Biochemist: The target is SixA, a phosphohistidine phosphatase from Cytophagales. The binder is a nanobody, numbered sequentially along its chain.

Target sequence: MAKTLFLARHAQAMEKQPGETDFDRQLNSKGLQNSTRMGMNFSNKDMQFDIIISSPAERARSTATLIAEQLKYDTSKIHLNPEIYEASVRTLLQVVNQLKDEWNTVLLVAHNPTVSYLAEYLTKWEIGDMTTCGVVQIEFNFDKWSMLSEGTGTFMSYEYPDLLNF

Starting nanobody: QVQLQESGGGVVGPGGSLRLACAFSGRTSGILATAWFRQTPGEERDFVAAIITSSGYTSYGDFVEGRFTITRDNAKNTVNLQMNFLKPEDTADYYCAAKSLSRRGRPEAYWGQGTQVTVSS

Predicted starting complex, target first:
């Protein structure tokens, strides 16, 4: 089966508060709104993910949770992978290379700049810095996640909340 | 880079119909969304309609009130605006726009030259 990877940057977060760790930074009100809107957009396309994988950082986990809720995806089945938090591009690539081959359509919620660099590495498209709640869709003409490497992905789409603001 | 060319403008009576077309050429694979805007002399551009390439999601300006329909024809590399029940206040230059990935990767807006629509008896 062909593989489809959706790479998402978490939604907009509040600035770190005194006494708060970066890990615990929460989405702001715009981030909550945009996460819900993104989930609605996926739902309107009848999108189904075999698995949603997220950084365990609060801002990423909350983004993934809000998207899952709109898709009626069981939020208890979201995979939290600690390797994604503060990952290098090499580490994030290893995360996707180790995905189960029974999963054909995967949403991965991660952080900039690494998520943007991985999207560019896989597609060879100059996508730039992805916006918060930006999602890049990439397709691969093979059935093994371990085969993902430089330039093997076909850029299919890039969507983000302000796309229609010309 | 992507290049846009509008066609289909002209003169029509009140209540009439026109179909505008926007043809894309050049680097078309990076187009993320397309839109129509309109402008009368001395005024700012008004949003008319947009369509997202990947999803087909459409959005319309409030003044459209169900009279216009935007569609994309992937085979012809065009976006069309069907305009029905035209009113004198629809008289304007109509511009096609595309939001497309640039060489730097950031989406940028690209504009056509415009096509004139005149609604008069």
């Amino acid at each position: 089966m062909a593989k489809t990877l959706f790479l998402a940057r978490h939604a907009q977060a509040m600035e770190k508060q005194p006494g708060e760790t970066d890990f615990d930074r929460q989405l702001n009100s715009k981030g909550l709104q945009n996460s819900t809107r993104m989930g609605m957009n996926f739902s309107n396309k009848d999108m189904q993910f075999d698995i949603i994988i997220s950084s365990p950082a609060e801002r990423a986990r909350s983004t993934a949770t809000l998207i899952a809720e709109q898709l009626k995806y069981d939020t208890s089945k979201i995979h939290l992978n600690p390797e994604i938090y503060e990952a290098s591009v090499r580490t994030l690539l290893q995360v996707v290379n180790q995905l189960k081959d029974e999963w054909n359509t995967v949403l991965l919620v991660a952080h900039n700049p690494t998520v943007s660099y991985l999207a560019e590495y896989l597609t060879k498209w100059e996508i730039g810095d992805m916006t918060t709640c930006g999602v890049v869709q990439i397709e691969f003409n093979f059935d093994k996640w371990s085969m993902l490497s430089e330039g093997t992905g076909t850029f299919m789409s890039y969507e983000y909340p302000d796309l229609l603001n010309f | 880079q992507v290049q846009l060319q509008e066609s289909g403008g002209g003169v029509v009576g009140p209540g009439g119909s026109l179909r505008l077309a926007c043809a894309f050429s050049g680097r078309t694979s990076g187009i993320l969304a397309t839109a129509w805007f309109r402008q009368t002399p001395g005024e700012e551009r008004d949003f008319v309609a947009a369509i997202i390439t990947s999803s087909g999601y459409t959005s319309y300006g409030d003044f459209v009130e169900g009279r216009f329909t935007i569609t994309r024809d992937n085979a012809k590399n065009t976006v069309n605006l069907q305009m029905n029940f035209l009113k004198p206040e629809d008289t304007a230059d109509y511009y096609c726009a595309a939001k497309s990935l640039s060489r730097r990767g950031r989406p940028e807006a690209y504009w056509g030259q415009g096509t004139q629509v005149t609604v008069s008896s």

Where is the site?

Structural biologist: It covers the target's C-terminal strand and tail, T154 to F166, the loop from W125 to G128, and a helix bearing N41, F42 and K45. All structures and binding changes here are computed, and none has been checked by measurement.

Biochemist: The first round makes S102D/A109L in the binder's CDR3. What happens?

Structural biologist: S102 grazes the target's E126, and A109 grazes its F166. The pair gives a large predicted loss. D102 holds no lasting contact, while L109 and the binder's A33 now rest against F166. Charge repulsion from E126 or crowding around F166 could be responsible, but this round cannot separate them.

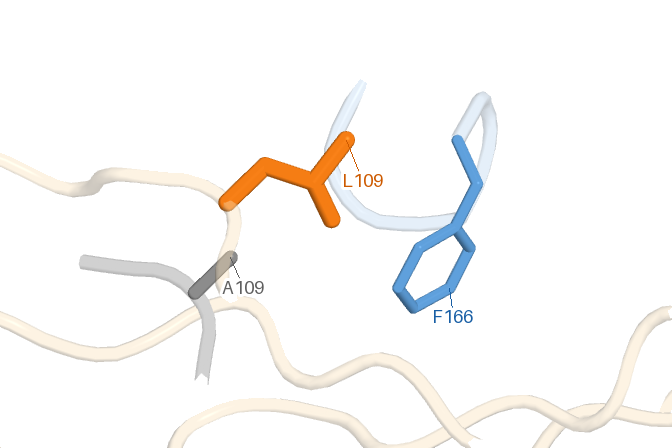
A109L beside the target's F166, with the old side chain gray, the new one orange and target residues blue. Here and below, any dashes link polar atoms that lie close in one sampled model; the description keeps to bonds found in a majority of the models.

Biochemist: What about R27Y, in CDR1?

Structural biologist: R27 only brushes the target's W125. The mutation is predicted to be neutral. Y27 lies against the tryptophan, but the added aromatic contact brings no evident benefit, and the starting design remains the current lead.

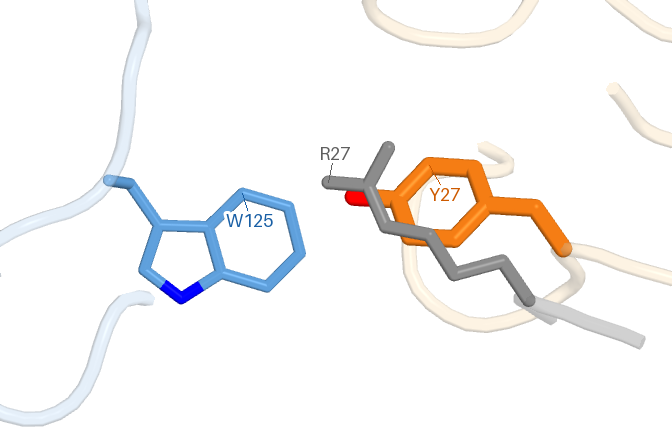
R27Y beside the target's W125.

Biochemist: And S102D alone?

Structural biologist: The serine, again, sits at the edge of the target's E126. Predicted affinity decreases. The aspartate makes no stable contact, plausibly because the two acids repel. The loss is smaller than with S102D/A109L, suggesting that the leucine added a cost there.

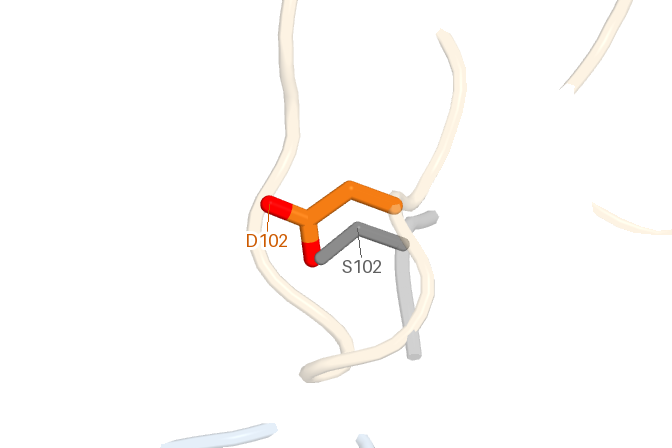
S102D, with no target residue close enough to be drawn.

Biochemist: How does K99Y/G105H fare in CDR3?

Structural biologist: K99 hydrogen-bonds to the target backbone at L163 and N165 and lies along L163 and F166. G105 skims the target's E126 to G128. The variant is predicted to bind far worse and cannot be placed reliably. Tyrosine probably cannot reproduce the lysine's bonds to the tail, though histidine replacing a flexible glycine may also matter.

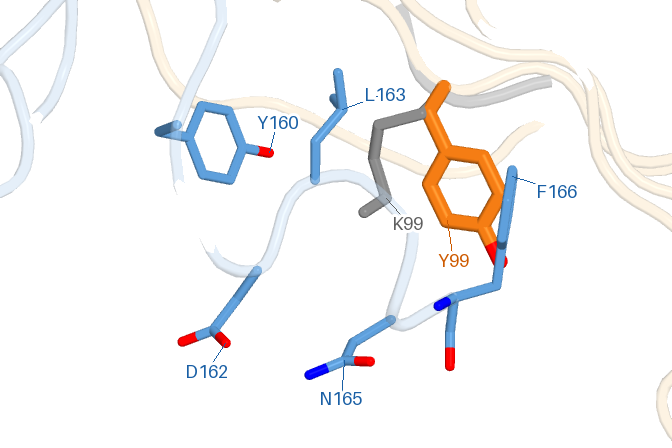
K99Y, laid onto the earlier design's pose, with the target's Y160, D162, L163, N165 and F166.

Biochemist: What does R103F do in the same loop?

Structural biologist: R103 has only a glancing contact with the target's E126. Predicted affinity is essentially unchanged. Phenylalanine stays just as peripheral, so the arginine seems to provide no important salt bridge.

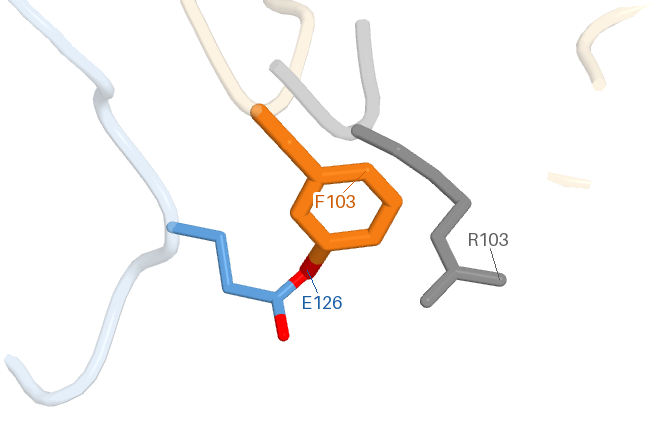
R103F near the target's E126, with the old binder laid onto the new pose.

Biochemist: Then A33G/L101E?

Structural biologist: A33, in CDR1, touches the target's L163, and L101, in CDR3, nestles against its W125 and F155. This brings a large predicted loss, with no trustworthy binding arrangement. A carboxylate is poorly suited to those aromatic rings, and glycine removes a nonpolar contact. Either could contribute.

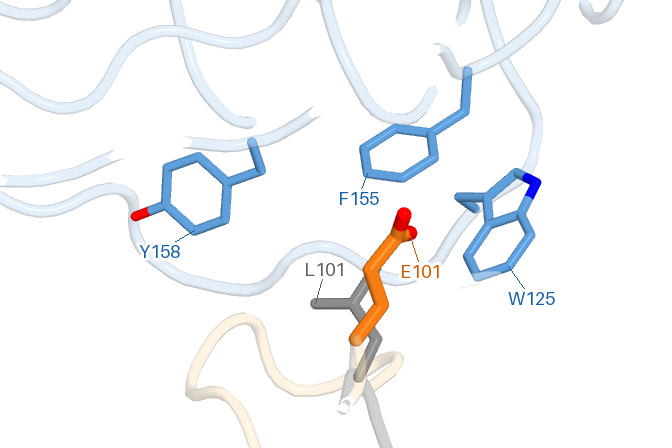
L101E, laid onto the earlier design's pose, with the target's W125, F155 and Y158.

Biochemist: And G30K/A50W, spanning CDR1 and CDR2?

Structural biologist: G30 brushes the target's W125, while A50 sits against its L164. Predicted affinity decreases sharply. K30 now leans on W125, W50 still meets L164, and the binder's S54 gains a hydrogen bond to the target's M156 backbone. Those contacts don't explain the loss. Tryptophan may be too bulky, or the glycine may help shape CDR1.

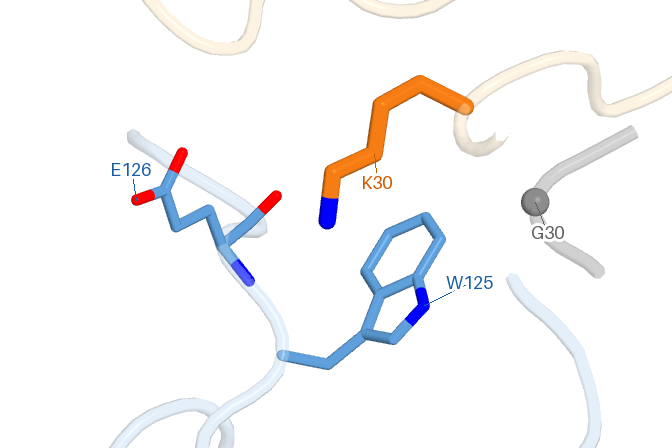
G30K beside the target's W125 and E126.

Biochemist: What about R103Y?

Structural biologist: The arginine is on the fringe, near the target's E126. This mutation is predicted to be neutral. Tyrosine hardly reaches E126, much like phenylalanine, which fits a tolerant position. The current lead is still the starting design.

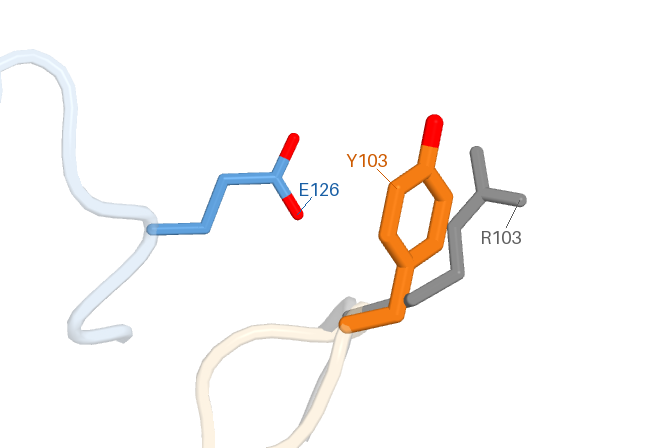
R103Y near the target's E126.

Biochemist: How does S29Q/Y57T do?

Structural biologist: S29, in CDR1, rests on the target's W125, and Y57, in CDR2, has no persistent target contact. The pair gives a predicted gain and becomes the current lead. Q29 keeps the W125 contact, while T57 makes no steady one. Glutamine may cover more of the ring, but neither mutation can be credited alone.

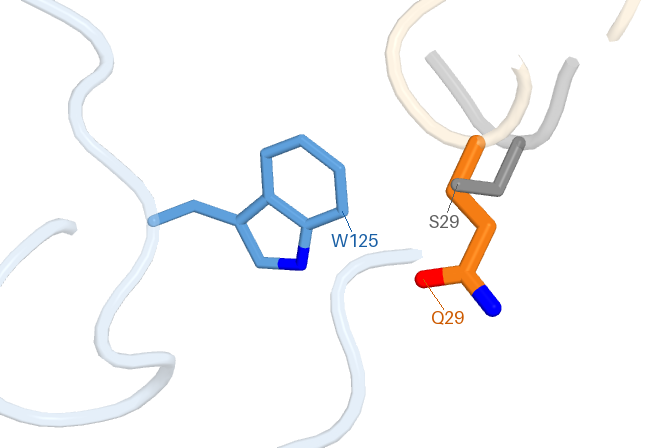
S29Q beside the target's W125.

Biochemist: From there, A33W/K99F?

Structural biologist: Both binder residues touch the target's L163, and K99 also contacts F166 and bonds to the tail's backbone. The pair is predicted to be strongly deleterious, leaving the binder's placement uncertain. Phenylalanine has no side-chain donor to replace the lysine's, and tryptophan may crowd the tail.

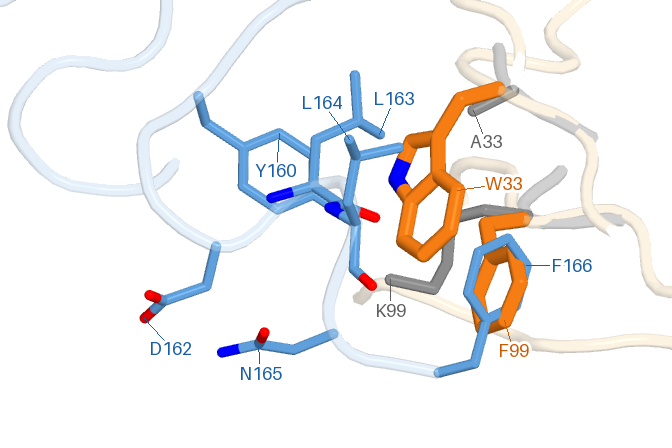
A33W/K99F, laid onto the earlier design's pose, with the target's Y160 and D162 through F166.

Biochemist: What happens with L32V/L101K?

Structural biologist: L32, in CDR1, fits against the target's F155, Y158 and L163, and L101 against its W125, I127 and F155. The predicted loss is large, and no dependable pose emerges. Valine may fall short, while lysine brings charge to a hydrophobic patch. Both charges at binder position 101 have now accompanied large predicted losses, though always alongside another mutation.

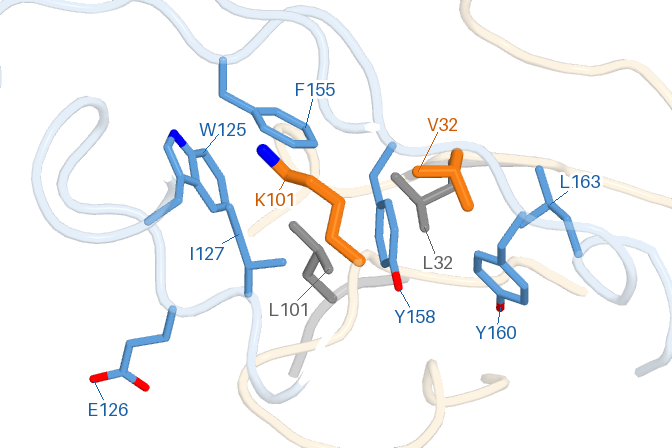
L32V/L101K, laid onto the earlier design's pose, with target residues including W125, I127, F155, Y158 and L163.

Biochemist: And I52T, in CDR2?

Structural biologist: In the current lead, I52 only grazes the target's E159, L163 and L164. The variant is predicted to bind better and takes over as the current lead. T52 settles against both leucines. Elsewhere in the binder, R27 gains contact with W125, A33 with F166, and the S55 backbone bonds to E159, while S54 loses its E159 bond and W111 its F166 contact. A smaller, polar side chain probably suits this border between an acid and nonpolar residues.

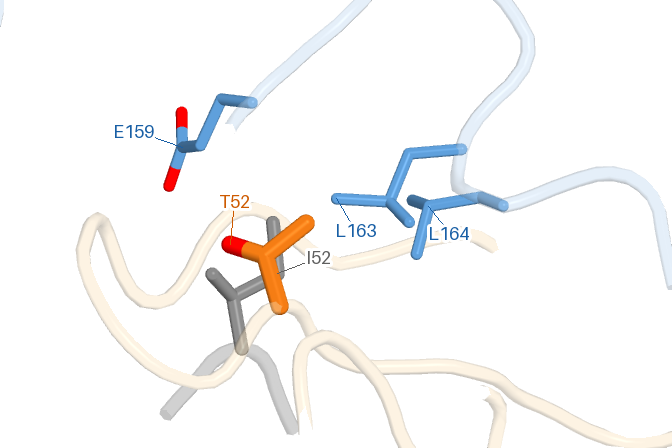
I52T with the target's E159, L163 and L164.

Biochemist: What does L32Y do?

Structural biologist: L32 now lies against the target's Y158 and L163. Predicted affinity decreases steeply, and the modelled arrangement becomes unreliable. This mutation stands alone, so the position itself appears sensitive. With the valine variant, it hints that the space suits leucine's size and shape.

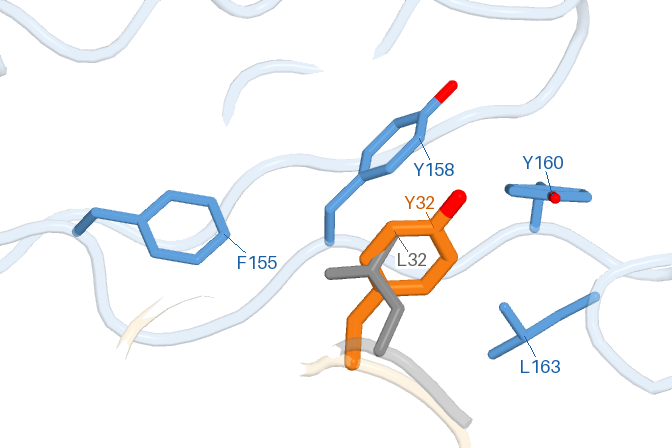
L32Y with the target's F155, Y158, Y160 and L163.

Biochemist: How about A35G/T52S?

Structural biologist: A35, in CDR1, touches the target's F166, and T52 touches its L163 and L164. Together the mutations are predicted to be neutral, so the current lead stays. G35 scarcely reaches F166, S52 trades the leucine contacts for a hydrogen bond to E159, and the binder's S55 loses its backbone bond to E159. These changes may cancel.

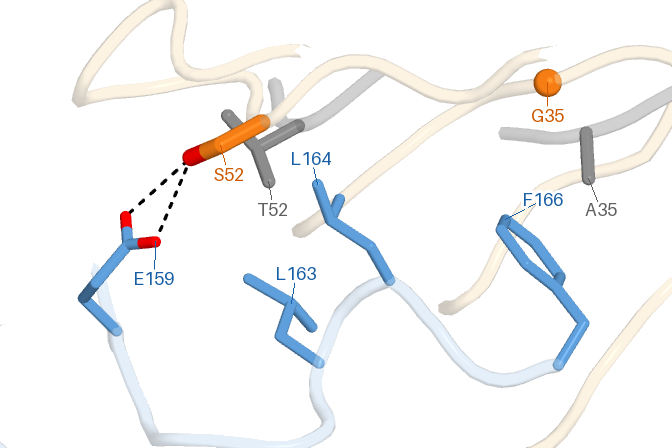
A35G/T52S with the target's E159, L163, L164 and F166.

Biochemist: And S54G/S55T, in CDR2?

Structural biologist: S54 skims the target's K45, Q137, S157 and E159. S55 leans on K45 and bonds to E159 through both backbone and side chain. The result is a predicted gain, and a new current lead. G54 remains marginal, while T55 keeps those bonds and fits against N41, F42 and E159. The binder's T52 now bonds to and rests on E159, and L32 regains F155. Threonine's methyl may fill space beside the helix, or glycine may ease the turn.

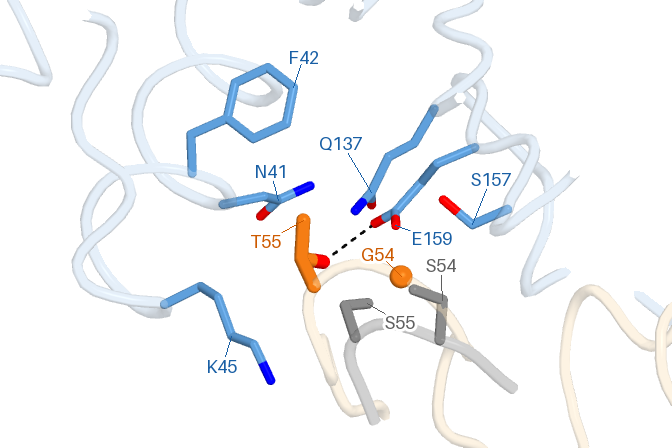
S54G/S55T with the target's N41, F42, K45, Q137, S157 and E159.

Biochemist: What about I51E, in the same loop?

Structural biologist: I51 makes minimal contact with the target's L164. Predicted affinity holds about level. Glutamate is equally remote, probably contributing little to the interface, and is not kept.

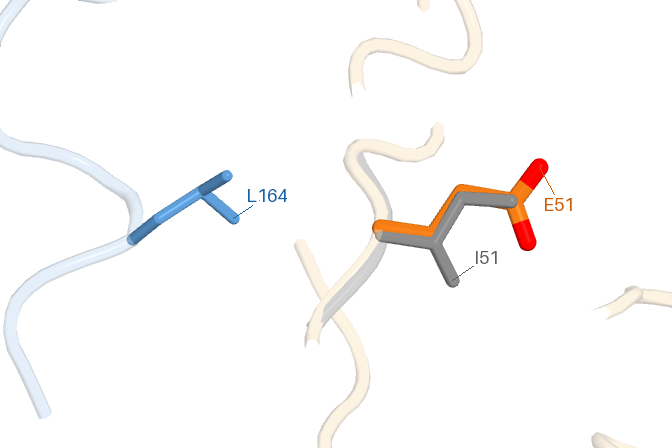
I51E near the target's L164.

Biochemist: Which design is best overall?

Structural biologist: The one carrying S29Q/I52T/S54G/S55T/Y57T. It is predicted to bind far better than the start, with a confidently modelled interface. Here Q29 also hydrogen-bonds to the target's F155 backbone, and T57 to its N41.

Final nanobody: QVQLQESGGGVVGPGGSLRLACAFSGRTQGILATAWFRQTPGEERDFVAAITTGTGTTSYGDFVEGRFTITRDNAKNTVNLQMNFLKPEDTADYYCAAKSLSRRGRPEAYWGQGTQVTVSS

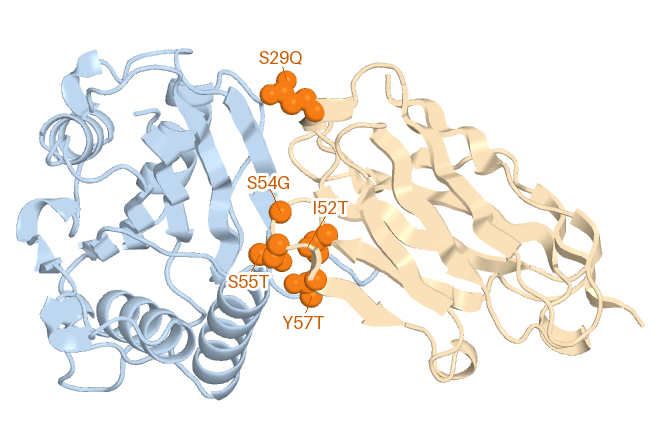
The whole final complex, with the target pale blue, the binder pale orange and side chains that differ from the start as orange spheres.

Biochemist: So what does this target want from a binder?

Structural biologist: The predictions favor a close nonpolar fit around the target's tail and nearby aromatics. The binder's L32 and L101 cover W125, F155, Y158 and L163, with Q29 alongside and P107 against Y160. Its alanines at 33, 35, 50 and 97, together with F37, cradle L163, L164 and F166, while K99 bonds to the tail's backbone. In CDR2, they favor small polar residues: threonines at 52 and 55 bonding to the target's E159, glycine between them at 54, and T57 reaching N41.

They disfavor tyrosine at binder position 32 and aspartate at 102. On evidence from paired mutations only, they also argue against charge at 101, aromatics at 99, and added bulk at 33, 50 or 109. The substitutions at 27, 51 and 103 make little predicted difference, and extra contact alone does not ensure a predicted gain.